Designing an antibody against Spo0A

The target is the sporulation initiation factor Spo0A from Clostridia, and the sequence used here may be a single domain of it. The site is largely helical, with many methionines and other nonpolar residues alongside several acidic ones. The binder is an antibody Fv.

Target sequence: MKKQIDYACLIEMVAEMEGCSVAEIRQEIEKAMLDAMQNKDPSVQEHWKAMSPDGKIPTVEEVMQYLMKLMMDA

Starting design: VH: QVQLVQSGAEVKKPGASVKVSCKASGYTLLLSRIHWVRQAPGQGLEWMGETVPLLDSTTYNEKFKGKATMTRDTSTSTAYMELSSLRSEDTAVYYCTIRPAFYSSTQYWGQGTLVTVSS VL: DIVMTQTPLSLSVTPGQPASISCRSSQSLLNSNGNTALEWYLQKPGQSPKLLIYKASNRASGVPDRFSGSGSGTDFTLKISRVEAEDVGVYYCFQSLQPPRTFGQGTKLEIK

Every structure and every effect on binding described here comes from computation, not experiment. The prefixes H: and L: mark the antibody's heavy and light chains, and target residues have no prefix. Numbering runs sequentially along each chain rather than following an antibody scheme. Each step makes a replacement in the parent, the best design so far, and is compared with it.

What does L:R101Y do in CDR-L3, where the arginine hydrogen-bonds to the backbone of the target's last residue, A74? The design ranks far worse, and the parent stays. No reliable placement emerges for this variant, so its contacts are unknown. A rigid tyrosine probably cannot reproduce the reach and positive charge that arginine offers this end of the target.

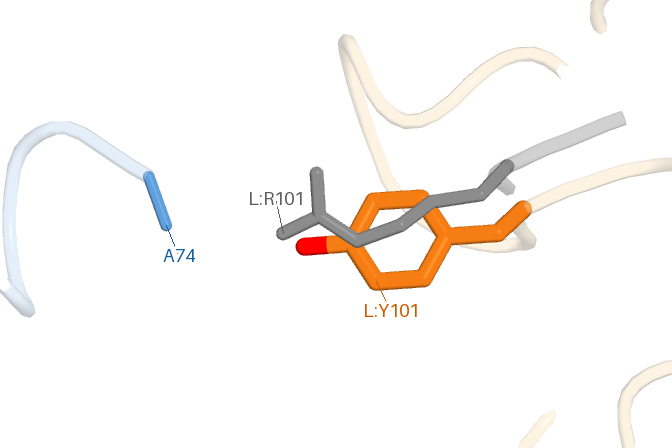
L:R101Y beside A74, with the old side chain in gray, the new one in orange and the target in blue. Only one of the repeated predictions is pictured each time, with dashes for its possible hydrogen bonds; only those that persist from model to model count as bonds in the text.

How does H:D56S fare, given that this CDR-H2 aspartate rests against M17? It ranks better and becomes the parent. Serine lies against the same methionine, so the contacts alone do not explain the gain. One possibility is that losing a negative charge helps beside nonpolar M17 and acidic E18.

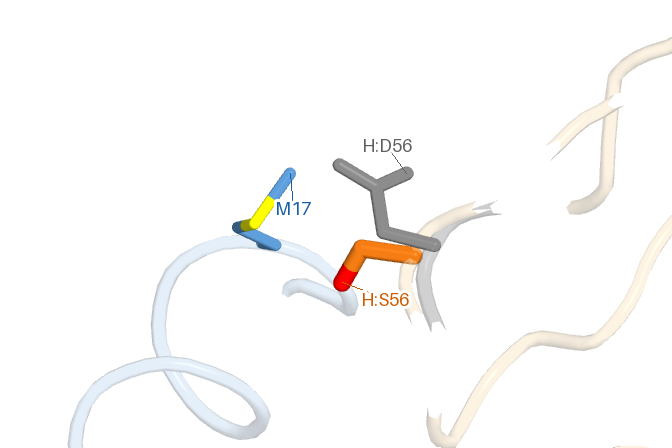
H:D56S, shown with M17 of the target.

In CDR-L1, an asparagine only grazes D73, so what comes of L:N33A? The ranking is about the same, and the parent is kept. Alanine makes no lasting contact with the target, which suggests that the asparagine's touch contributes little.

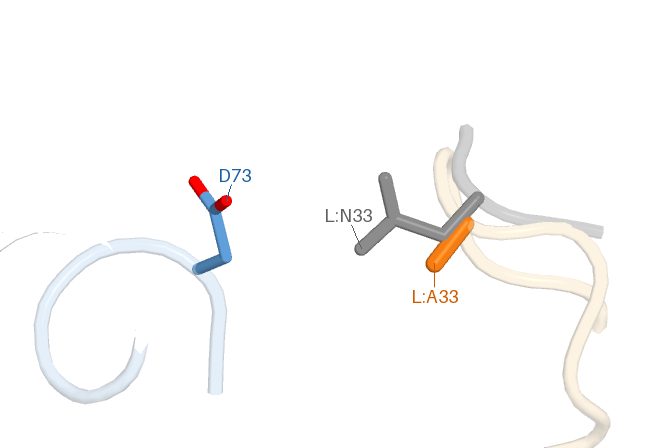
L:N33A and target residue D73.

What happens with H:L54W, at a CDR-H2 leucine that sits against M64 and L67? This variant ranks far worse and is set aside. Its bound arrangement is too uncertain to read. Tryptophan is also hydrophobic, but its broad ring is probably too large for the space leucine occupies along this helix.

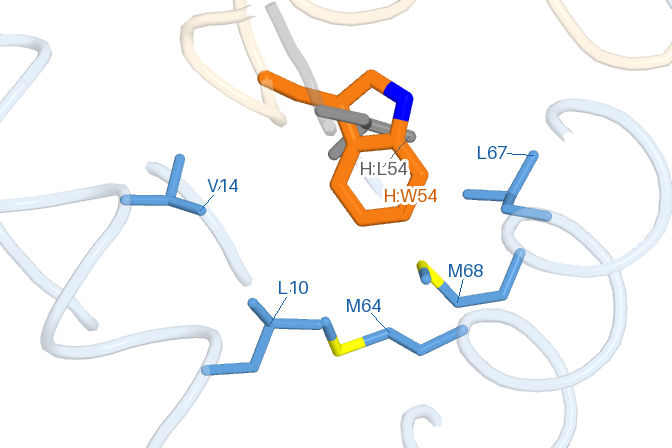
H:L54W among L10, V14, M64, L67 and M68.

An alanine in CDR-H3 lightly touches L67 and M71; what is the effect of H:A101W? The result ranks far worse, so alanine remains. The prediction gives no dependable complex to inspect. A plausible reading is that a light contact need not mean spare room, and that the large ring crowds the helix or distorts the loop.

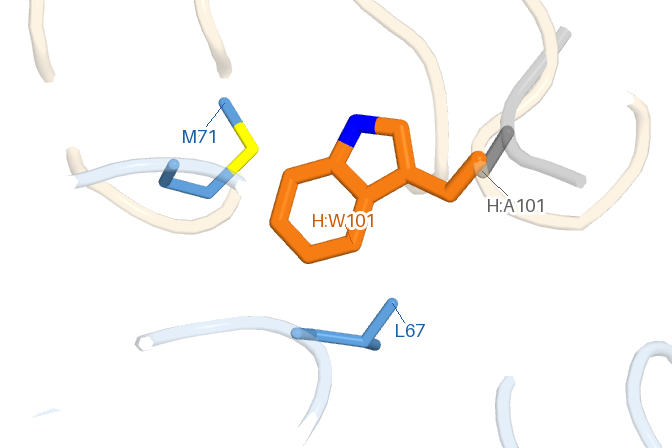
H:A101W with L67 and M71.

What follows from H:L55N, where the CDR-H2 leucine nestles among M68, M71 and M72? It ranks far worse than the parent and is dropped. The antibody cannot be placed with confidence. Asparagine is close to leucine in size, so the likely problem is polarity: methionines offer an amide little in return for the water it must shed.

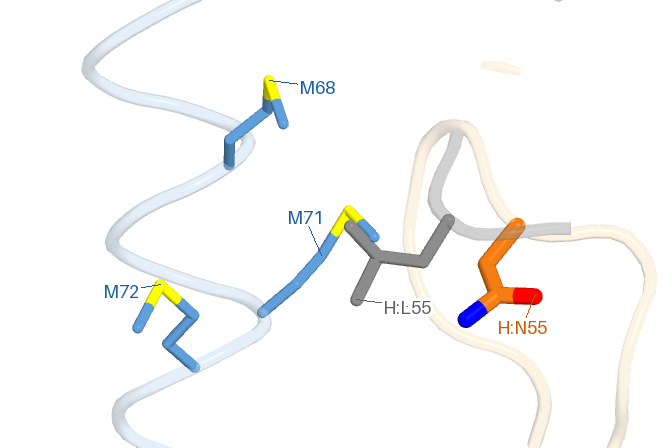
H:L55N beside M68, M71 and M72.

How does the design respond to H:L31Y, at a CDR-H1 leucine lying against E28 and I29? It ranks far worse, and leucine is retained. Tyrosine hydrogen-bonds to the E28 backbone and contacts E28, A32 and L67, but leaves I29. Elsewhere, H:T74 gains contact with C20 and H:Y103 bonds to N39. These additions do not explain the decline; perhaps the ring spoils a closer fit against I29.

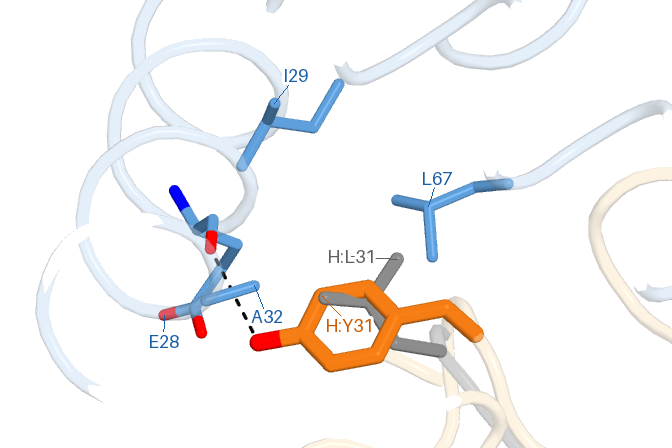
H:L31Y with E28, I29, A32 and L67.

What does H:S104D change in CDR-H3, where the serine just brushes S43? The design ranks better, and the parent now carries H:D56S+H:S104D. Aspartate settles against S43 and H47 and forms a hydrogen bond with the histidine. A carboxylate is a good acceptor for a histidine ring, so this bond probably helps anchor the loop.

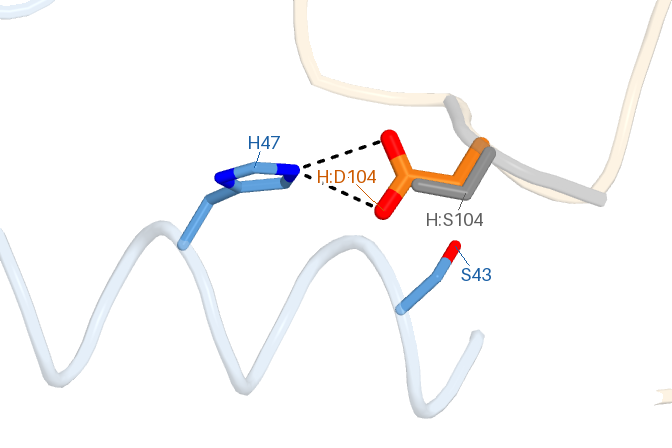
H:S104D next to S43 and H47 of the target.

A light-chain framework tyrosine also skims S43, so how does L:Y54A compare? It ranks about level with the parent and is not carried forward. Alanine has no steady contact, and the hydrogen bond from H:S105 to D41 disappears. Neither the ring nor that bond seems decisive in this parent.

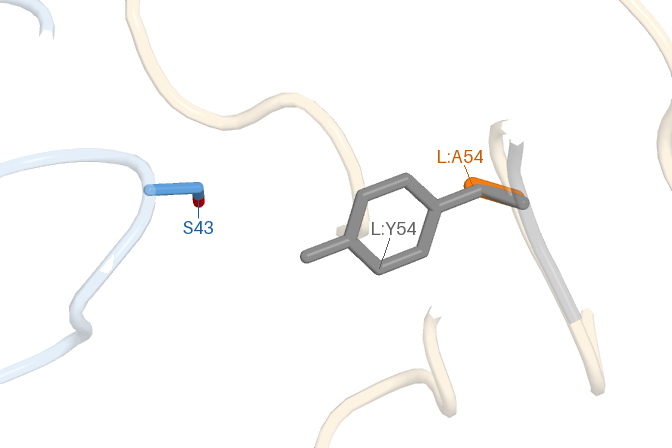
L:Y54A, shown with S43.

What is the result of H:P53E, at a CDR-H2 proline in faint contact with V14 and E18? The variant ranks worse, leaving the parent unchanged. The new glutamate lies against E18, bringing like charges together. Repulsion is a likely cause, and the loop may also miss the rigidity of proline.

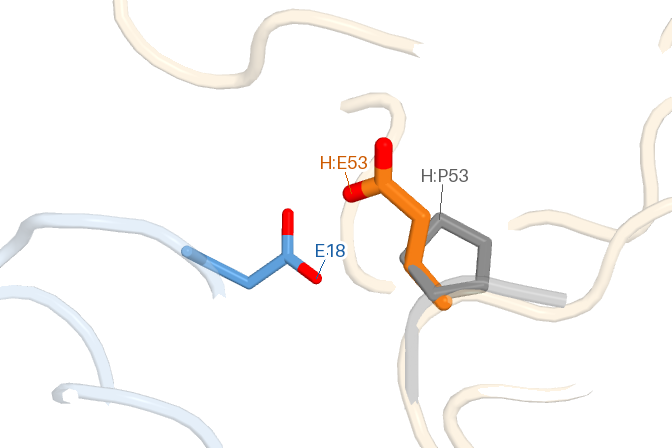
H:P53E and target residue E18.

The CDR-H1 arginine bonds to the M71 backbone and leans on A74; what does H:R33N do? It ranks worse, and arginine stays. Asparagine only grazes those two residues and makes no such hydrogen bond. It can donate hydrogen bonds, but appears too short to deliver one here.

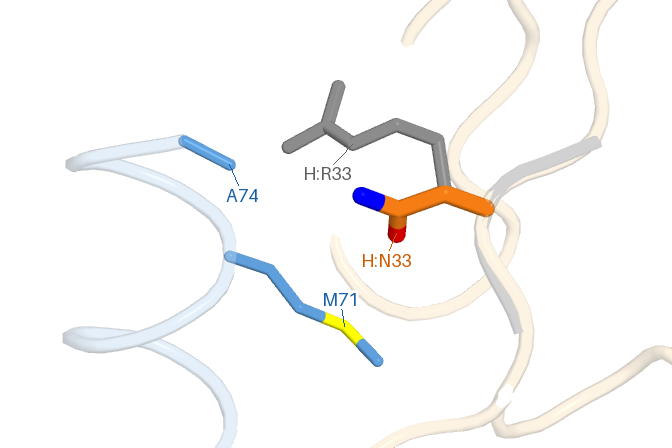
H:R33N with M71 and A74.

What about L:N33T, back at the asparagine that brushes D73? The ranking hardly moves, and the parent is retained. Threonine touches D73 just as lightly, while H:L30 picks up contact with E28. With asparagine, alanine and threonine all ranking alike, this position looks peripheral.

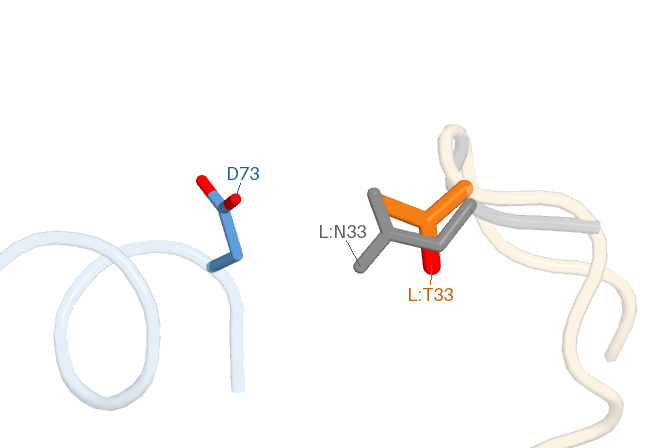
L:N33T beside D73.

How does H:Y103K turn out, replacing a CDR-H3 tyrosine that rests on V44? It ranks better and joins the two replacements already in the parent. Lysine keeps the V44 contact and adds D41. Nearby, H:F102 reaches L70 and H:S105 gains a backbone hydrogen bond to S43, although H:D104 comes close to the like charge of E46. Lysine plausibly suits this spot because its hydrocarbon stem can cover valine while its positive tip complements the acidic surroundings, though no salt bridge to D41 is seen.

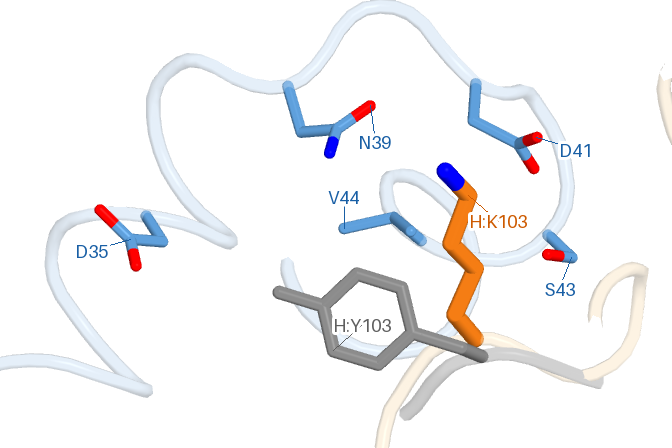
H:Y103K among D35, N39, D41, S43 and V44.

What does H:P53E do in this new parent, where the proline lightly touches E18? This time it ranks far worse, and proline is kept. Glutamate again presses against E18. Other contacts shift: H:L54 meets M71, H:S56 bonds to E18, and H:F102 trades L70 for V63. Both attempts fit the idea that an acid, or the loss of proline, unsettles this loop, though the contacts do not explain the larger penalty.

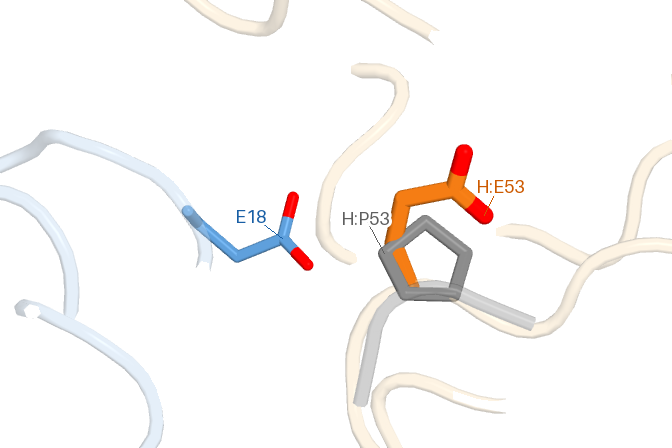
H:P53E, shown next to E18.

What comes of H:S56A, at a serine that now only skims M17? The design ranks worse, so serine stays. Alanine sits more fully against M17, H:F102 gains A36 but loses L70, and H:D104 moves away from E46. Since serine outranks both aspartate and alanine in their respective comparisons, the position may prefer a small group that is polar but uncharged.

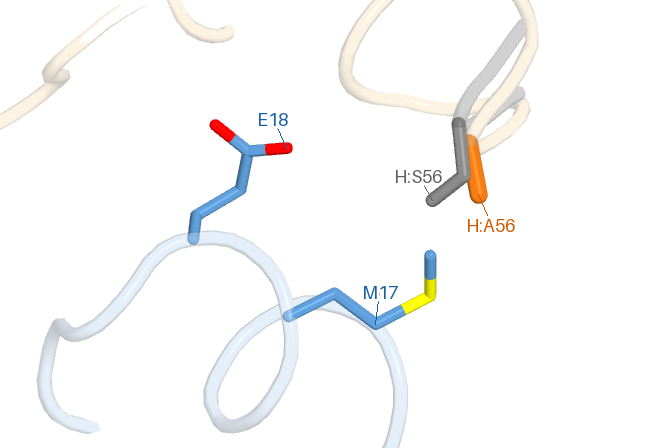
H:S56A with M17 and E18.

The best design overall is H:D56S+H:S104D+H:Y103K. It ranks far better than the starting design, and its interface is predicted with moderate confidence.

Final design: VH: QVQLVQSGAEVKKPGASVKVSCKASGYTLLLSRIHWVRQAPGQGLEWMGETVPLLSSTTYNEKFKGKATMTRDTSTSTAYMELSSLRSEDTAVYYCTIRPAFKDSTQYWGQGTLVTVSS VL: DIVMTQTPLSLSVTPGQPASISCRSSQSLLNSNGNTALEWYLQKPGQSPKLLIYKASNRASGVPDRFSGSGSGTDFTLKISRVEAEDVGVYYCFQSLQPPRTFGQGTKLEIK

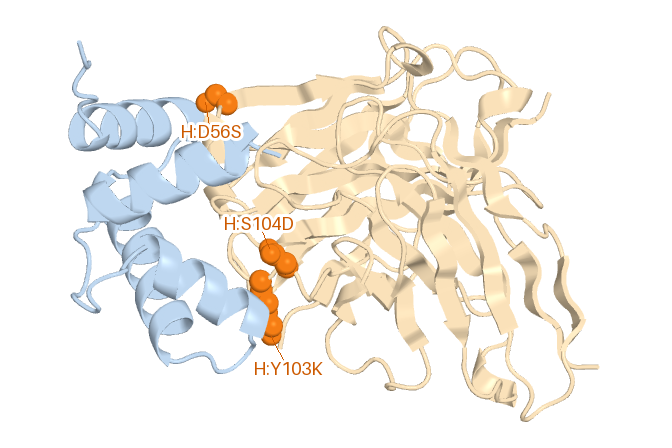
The final complex, with the target in pale blue, the antibody in pale orange and the side chains of H:D56S+H:S104D+H:Y103K as orange spheres.

The predictions favor a binder with a closely fitted nonpolar core. H:V52, H:L54 and H:L55 cover the helix from M64 to M72, H:L30 and H:L31 meet I25 and I29, and H:F102, never replaced here, lies among A32, H47, M51, Y66, L67 and L70. Leucine is preferred to the alternatives tried at H:L31, H:L54 and H:L55, as is the small side chain of H:A101.

Around that core, the modelled interface favors polar groups with the right reach and charge: long arginines at H:R33 and L:R101 for the backbone of M71 and A74, an acceptor at H:D104 for H47, lysine at H:K103 beside D41 and V44, and a small neutral hydroxyl at H:S56. Salt bridges from H:R72 to E18 and from L:K55 to E46 are also predicted, but no step tests them. The replacements at L:N33 and L:Y54 make little difference. The predictions argue against adding bulky rings to the core, putting an amide among the methionines, giving up either backbone-binding arginine, or replacing H:P53 with an acid next to E18.